User: I have a nanobody designed against Tctex1 domain-containing protein 1 from Trachymyrmex zeteki.

Target sequence: MEPQNPFKIDLVDKIVKSVMNNRLDEIAYDDAEATKLCGDIAAEIRRRVKKLNFDRHKIIVTVTIIEKASQSVETTLGFLWDSERDKYSVFSFEGRTFHAQCSVFGVYYE

Starting nanobody: QVQLVESGGGLVQAEGSLRLSCLVSGDVDDAYNMGWYRQAPGKQREFVARINDEGTPKYADSVRGRFTISKDNSKKTLYLQMGSLQPEDTAVYYCRLRYNKEYWGQGTQVTVSS

This is the structural model for those sequences.
Amino acid sequence: MEPQNPFKIDLVDKIVKSVMNNRLDEIAYDDAEATKLCGDIAAEIRRRVKKLNFDRHKIIVTVTIIEKASQSVETTLGFLWDSERDKYSVFSFEGRTFHAQCSVFGVYYE
Amino acid sequence: QVQLVESGGGLVQAEGSLRLSCLVSGDVDDAYNMGWYRQAPGKQREFVARINDEGTPKYADSVRGRFTISKDNSKKTLYLQMGSLQPEDTAVYYCRLRYNKEYWGQGTQVTVSS
Repeated sequence: MEPQNPFKIDLVDKIVKSVMNNRLDEIAYDDAEATKLCGDIAAEIRRRVKKLNFDRHKIIVTVTIIEKASQSVETTLGFLWDSERDKYSVFSFEGRTFHAQCSVFGVYYE
Repeated sequence: QVQLVESGGGLVQAEGSLRLSCLVSGDVDDAYNMGWYRQAPGKQREFVARINDEGTPKYADSVRGRFTISKDNSKKTLYLQMGSLQPEDTAVYYCRLRYNKEYWGQGTQVTVSS
């Protein structure tokens, strides 16, 4: 059964970019505040995506903040999923003292 | 590749006006924030104005009421309307784009003579 309002990547992309750019611009990495900041960003993104009322999709939001400390980080996503129905949005943000990434997954259920 | 090109700078007398433009080229969508910064000789670069992706502006106190920031997404252009210019406004003005990272233009000179 096809959803009447499926996960629309372009709408989710705009939400993620807006929240990330507005919350993370001009801040410095702070390890004491990083967990709360990730949580606040994820919560705001979840709230805005919920208002889009995507039909038959579970929404998962992850937010990662990594201090720049002369290291490399590689992240790979592996799925076994329905590529016609399961979608995701990923946005990477580079600040002056940190990197951040947000992923939003729309996982279809029947 | 994202590029920013400023224009509209020049020499103007005190109390005059100028309109700066910043053309965004490259592969970006509309979900970016933009702003203007300036740097006078011997001073650190300072914030002037910014506008977020939803069109909400913010201004430095020193320019509030005299400058207006706006952008036209269809033309991928950021504007700064500068009125009531004073010699203290003399600086190189830089366009900044906040997207996946920050991008800077090369700057345009504004000189206000008394």

How does it sit on the target?

Model: All structures and effects here come from computation, and none has been measured in an experiment. Numbering runs sequentially along each chain and follows no antibody scheme.

CDR1 and CDR2 face the target's helices. The binder's Asp29 forms a salt bridge with Lys17, Ala31 packs against that lysine, Asn33 and Asp53 hydrogen-bond to Asn22 and Ser18 respectively, and Glu54 pairs with Arg48. Framework Tyr37 hydrogen-bonds to the target's Glu26.

In CDR3, Arg96 pairs with the target's Asp25 and Glu26, close to the target's own Arg96, which pairs with binder Glu102. The binder's Arg98 lies against Asn21, Asp25 and Phe93, Tyr99 engages Lys17, and Asn100 meets a target strand at Phe91 and Glu94.

User: What happens with R50H and E102N?

Model: This variant is expected to reduce affinity sharply, and no reliable pose emerges. The binder's Arg50 has no steady target contact, whereas Glu102 pairs with the target's Arg96. Losing that charge is a plausible cause, though the mutations are not separated. The starting design remains the current lead.

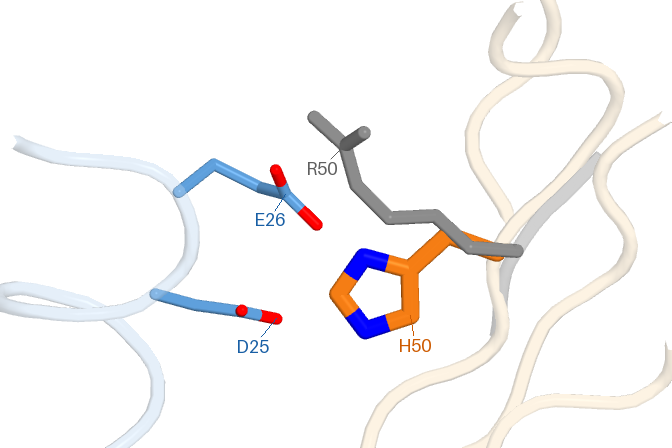
R50H near the target's Asp25 and Glu26, with the old side chain in gray, the new one in orange and target residues in blue. Here and below, any dashes link polar atoms that lie close in one sampled model; the text follows the consensus of the predictions, so the two can differ.

User: And R98E on its own?

Model: A large drop in affinity is expected, with no dependable pose. The binder's Arg98 packs against Asn21, Asp25 and Phe93 and hydrogen-bonds to the backbone of Glu94. Glutamate would put a negative charge beside the target's Asp25, which probably repels it.

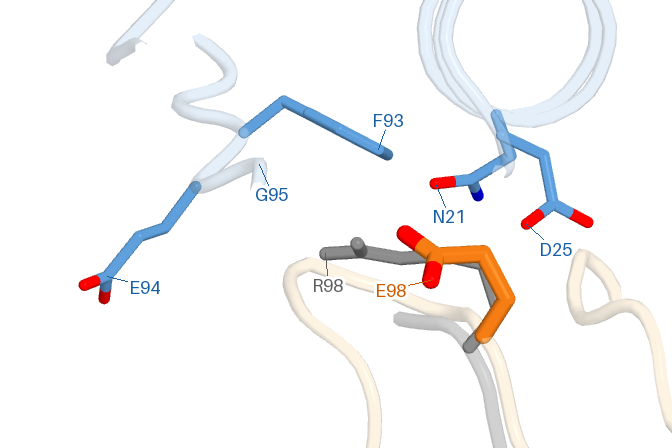
R98E with the target's Asn21, Asp25, Phe93 and Glu94.

User: How about N33T with R98K?

Model: The pair is expected to reduce affinity greatly, and its placement is uncertain. Threonine may not reach the target's Asn22 as Asn33 does, while lysine keeps the charge of binder Arg98 but lacks its flat, hydrogen-bonding guanidinium group. Either could be responsible.

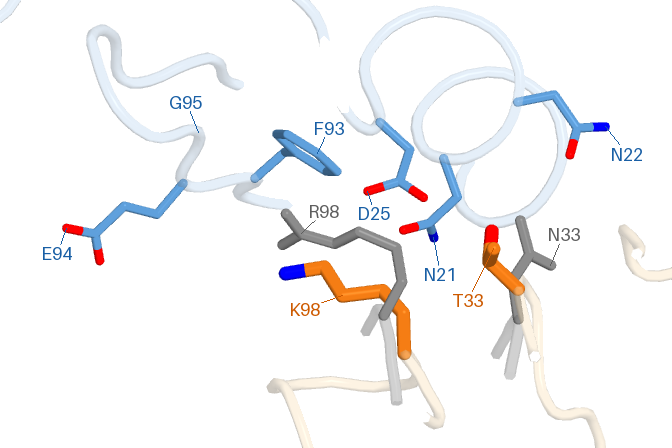
R98K and N33T with the target's Asn21, Asn22, Asp25 and Phe93.

User: What do D29W and Y99R do?

Model: Expected affinity falls steeply, and the complex cannot be modelled with confidence. Both original binder residues engage the target's Lys17, Asp29 by a salt bridge and Tyr99 by packing and a hydrogen bond. Removing an acid and adding a base probably makes that lysine an unwelcome neighbor.

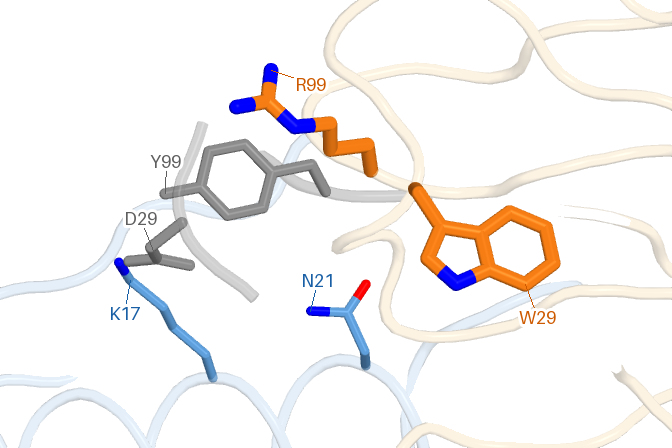
Y99R and D29W with the target's Lys17 and Asn21.

User: What about D53P and Y99N?

Model: They are expected to reduce affinity severely, leaving no credible pose. Proline cannot reproduce the hydrogen bond from binder Asp53 to the target's Ser18, and it may distort CDR2. Asparagine offers Lys17 much less packing surface than Tyr99 does.

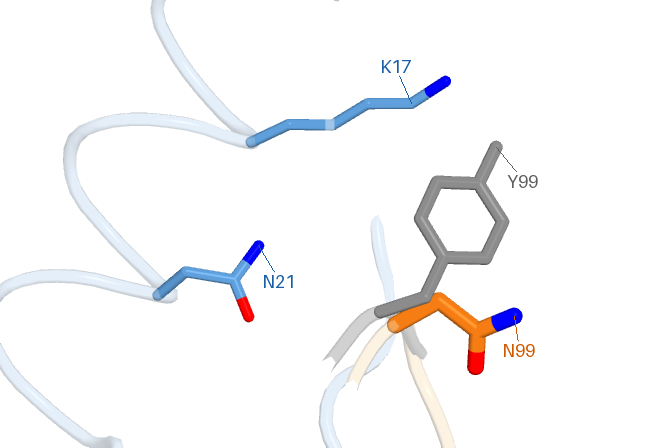
Y99N with the target's Lys17 and Asn21.

User: And R98P with K101R?

Model: A major reduction in affinity is expected, without a trustworthy pose. The binder's Lys101 only grazes the target's Glu94, and arginine is a conservative replacement. Proline is the likelier problem, since it removes the Arg98 side chain and constrains the CDR3 backbone, but this pair cannot prove it.

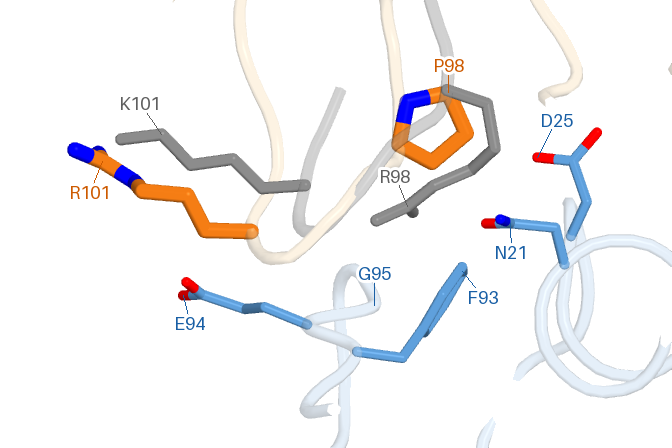
R98P and K101R with the target's Asn21, Asp25, Phe93 and Glu94.

User: How do A31S and N100I fare?

Model: This variant is expected to reduce affinity. Binder Ser31 packs on the target's Lys17 as alanine does, and Ile100 keeps the contact with Phe91. However, the backbone hydrogen bond from position 100 to Glu94 disappears, and binder Arg98 no longer rests on Asn21. The branched isoleucine may shift CDR3 against the strand.

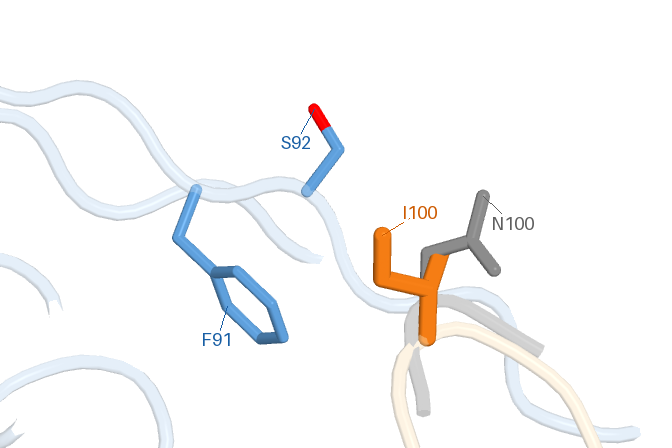
N100I with the target's Phe91 and Ser92.

User: What about A31L with K101R?

Model: Together they are expected to enhance affinity, so both carry forward in the current lead. Binder Leu31 gives up alanine's contact with Lys17, and Arg101 only brushes Glu94, as lysine does. Elsewhere, binder Asn33 gains a hydrogen bond to the backbone of Asn21, while Glu54 loses its salt bridge with Arg48. These contacts do not clearly explain the gain.

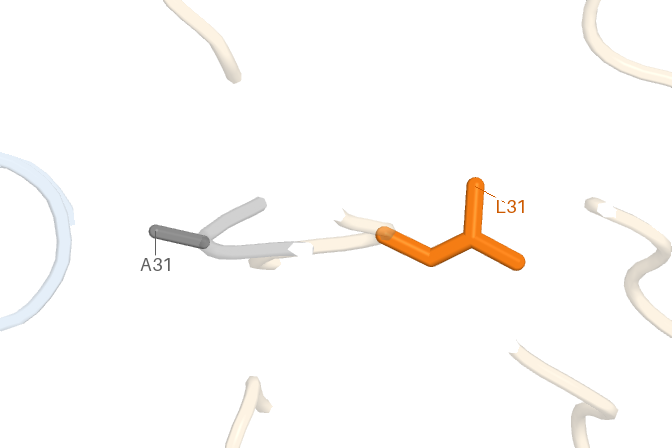
A31L, with the old binder laid onto the new pose and no target residue near enough to draw.

User: What does R98K do alone on this lead?

Model: It is expected to reduce affinity drastically, with no settled pose. Positive charge alone therefore does not reproduce what binder Arg98 does against Asn21, Asp25, Phe93 and the Glu94 backbone. Lysine may bring a charged tip into this site without the hydrogen-bond geometry to accommodate it.

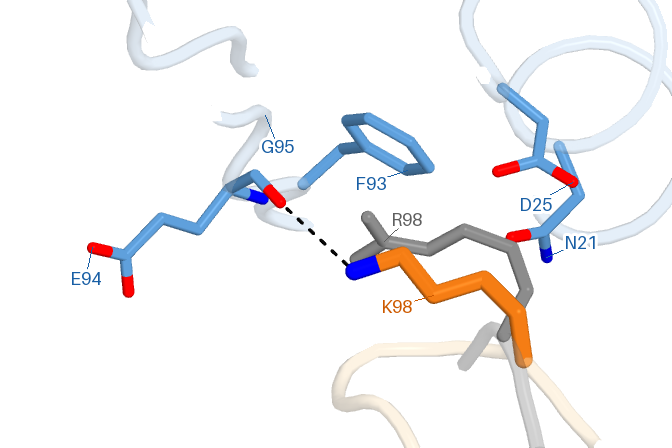
R98K with the target's Asn21, Asp25, Phe93 and Glu94.

User: And Y99S plus R101V?

Model: Lower affinity is expected. Binder Tyr99 hydrogen-bonds to Lys17 and, in this lead, packs on both Lys17 and Phe91, whereas serine only skims Asn21, Phe91 and Phe93. Val101 has no steady contact. The binder also loses Tyr32's packing on Lys17 and Asn33's bond to Asn22. Leu31 now meets Lys14 and Glu54 regains Arg48, but that apparently does not compensate.

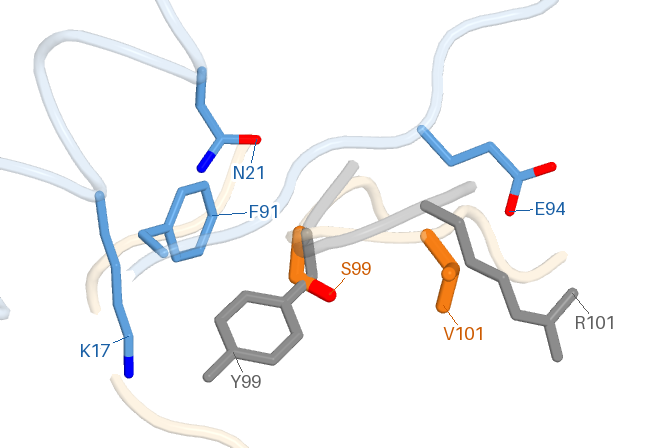
Y99S and R101V with the target's Lys17, Asn21, Phe91 and Glu94.

User: How about D30S and Y32L?

Model: These are expected to reduce affinity. Binder Ser30 loses aspartate's faint contact with Lys14, while Leu32 still packs on Lys17. Hydrogen bonds from binder Asn33 to the Asn21 backbone and from Asp53 to Asn22 disappear, suggesting that the loops sit less snugly along the helix.

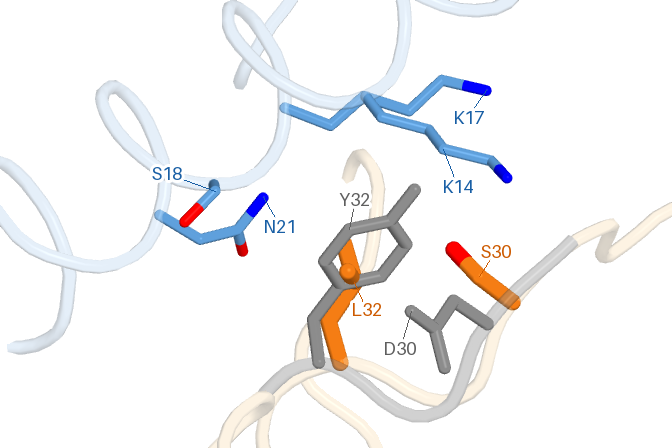
Y32L and D30S with the target's Lys14, Lys17, Ser18 and Asn21.

User: What happens with P57T and R98A?

Model: This pair is expected to enhance affinity and joins the current lead. Binder position 57 has no steady target contact before or after, and Ala98 keeps only the packing on Asp25. The binder's Tyr32 now packs on Asn21, Asn33 trades its bonds with Asn21 and Asn22 for one with Asp25, and Glu54 pairs with Arg48 again.

Arginine is thus dispensable here. A small side chain may let neighboring residues settle while avoiding the problems of glutamate, lysine or proline, although Thr57 could also contribute.

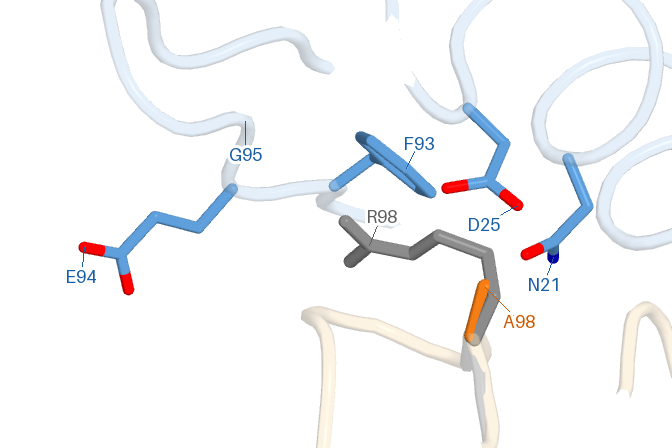
R98A with the target's Asn21, Asp25, Phe93 and Glu94.

User: And N33L alone?

Model: Enhanced affinity is expected, and Leu33 becomes part of the current lead. It replaces asparagine's hydrogen bond to the target's Asp25 with packing against that residue. The binder's Asn52 now packs on and hydrogen-bonds to Asn22, and Asp29 adds a salt bridge with Lys14. The benefit belongs to this mutation, and probably comes from a closer fit across CDR1 and CDR2.

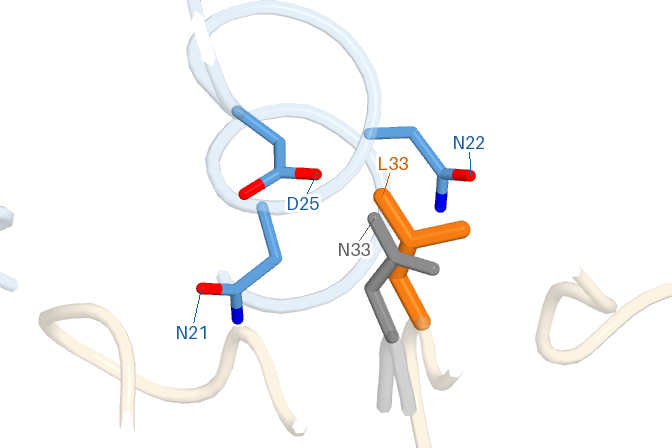
N33L with the target's Asn21, Asn22 and Asp25.

User: What about D29Y and R96H?

Model: Affinity is expected to fall sharply, and no reliable pose is found. Binder Asp29 pairs with Lys14 and Lys17, and binder Arg96 with Asp25 and Glu26. Neutral tyrosine and a mostly uncharged histidine would forfeit salt bridges in both regions.

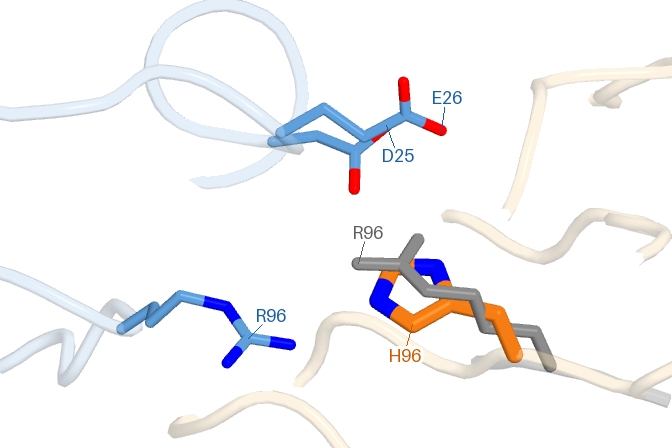
R96H in the binder, with the target's Asp25, Glu26 and Arg96.

User: And R96K with Y99K?

Model: They are expected to reduce affinity greatly, with the pose unresolved. Lysine keeps the charge at binder position 96 but may not span Asp25 and Glu26 as arginine does. At 99, it replaces the ring against the target's Lys17 with a like charge. The two effects cannot be separated.

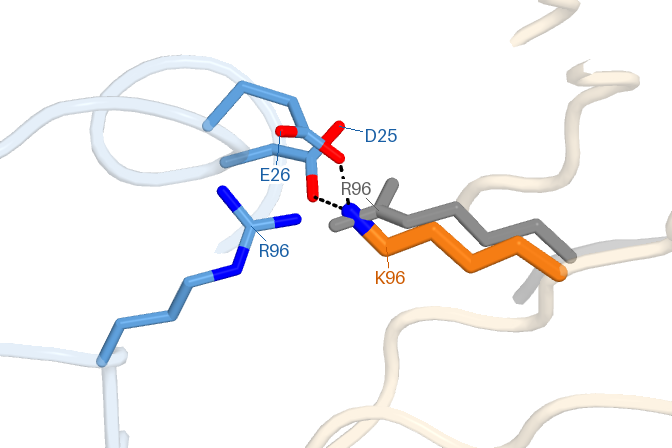
R96K in the binder, with the target's Asp25, Glu26 and Arg96.

User: How do A98Q and N100S fare?

Model: A reduction in affinity is expected. Binder Gln98 reaches beyond Asp25 to pack on Phe93 and Asn21, hydrogen-bonding to the latter. Ser100 keeps the contacts with Phe91 and Glu94 and adds hydrogen bonds to Asn21 and the Ser92 backbone, while binder Arg101 stops packing on Glu94. The contacts do not explain the decline, though burying polar groups can cost more than their bonds return.

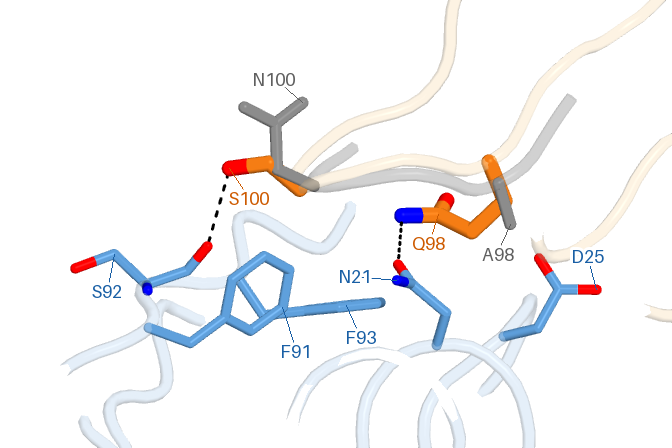
N100S and A98Q with the target's Asn21, Asp25, Phe91, Ser92 and Phe93.

User: What about L33N and A98L?

Model: This variant is expected to reduce affinity by a wide margin. Binder Asn33 hydrogen-bonds to the Asn21 backbone instead of packing on Asp25, and Leu98 touches Phe93 as well as Asp25. Binder Asp53 gains packing on Ser18, but the Asp29 bridge to Lys14 goes, as does the packing of Tyr32 on Ser18 and of binder Arg96 on Glu26. Undoing N33L probably accounts for part of the loss.

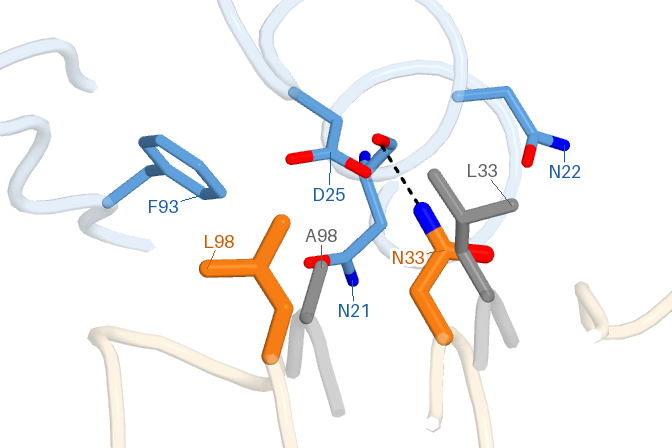
L33N and A98L with the target's Asn21, Asn22, Asp25 and Phe93.

User: And D53S with R101N?

Model: A steep loss of affinity is expected, with no convincing pose. Binder Asp53 hydrogen-bonds to Ser18 and Asn22, and serine is probably too short to serve both. Asn101 would give up the reach and charge of the arginine resting on the target's Glu94.

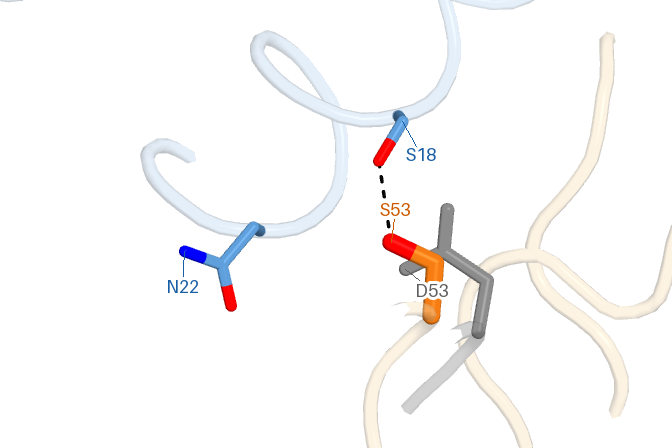
D53S with the target's Ser18 and Asn22.

User: What do A98L and Y99A do?

Model: They are expected to reduce affinity. Binder Leu98 adds packing on Asn21 and Phe93, while Ala99 keeps the backbone hydrogen bond to Asn21 but loses tyrosine's hold on Lys17. As in the other Leu98 variant, binder Asp29 loses Lys14 and binder Arg96 stops packing on Glu26, hinting that leucine nudges the nanobody out of position.

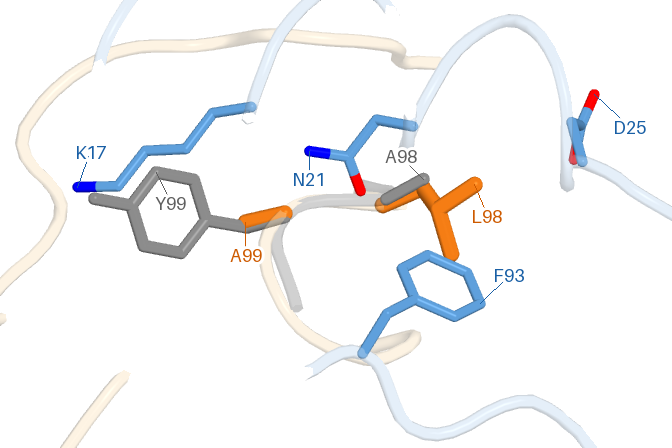
A98L and Y99A with the target's Lys17, Asn21, Asp25 and Phe93.

User: Which design is best overall?

Model: It is the current lead, carrying A31L, N33L, P57T, R98A and K101R. Its interface is modelled with confidence, and its expected affinity is far above that of the starting design.

Final sequence: QVQLVESGGGLVQAEGSLRLSCLVSGDVDDLYLMGWYRQAPGKQREFVARINDEGTTKYADSVRGRFTISKDNSKKTLYLQMGSLQPEDTAVYYCRLAYNREYWGQGTQVTVSS

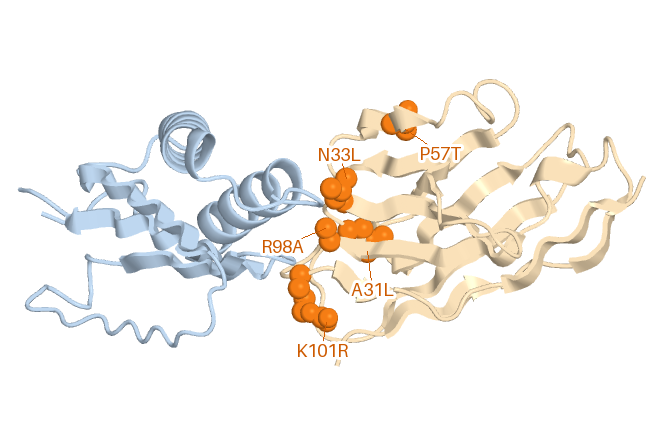
The final complex, with the target in pale blue, the binder in pale orange and side chains that differ from the start as orange spheres.

User: So what does this target want from a binder?

Model: The predictions favor matching its charged patches. On the binder, that means an acid at 29 for Lys14 and Lys17, Glu54 for Arg48, arginine at 96 for Asp25 and Glu26, and Glu102 for the target's Arg96. Along the helix, they favor tyrosines at 32 and 99 against Lys17, with Asn52 and Asp53 hydrogen-bonding around Ser18 and Asn22. Binder Tyr37 bonds to Glu26, and Asn100 and Arg101 hold the strand at Phe91 and Glu94. Most of these preferences rest on paired mutations or modelled contacts alone.

Against the target's Asp25, the predictions favor leucine at binder position 33, the only gain traced to a single mutation, and a small alanine at 98. They disfavor glutamate or lysine at 98 and, less certainly, proline, glutamine or leucine there. Small or basic residues at 99 and the loss of charge at 29, 96 or 102 also look best avoided. Added contacts do not by themselves raise predicted affinity, so the fit of the whole interface appears to matter more.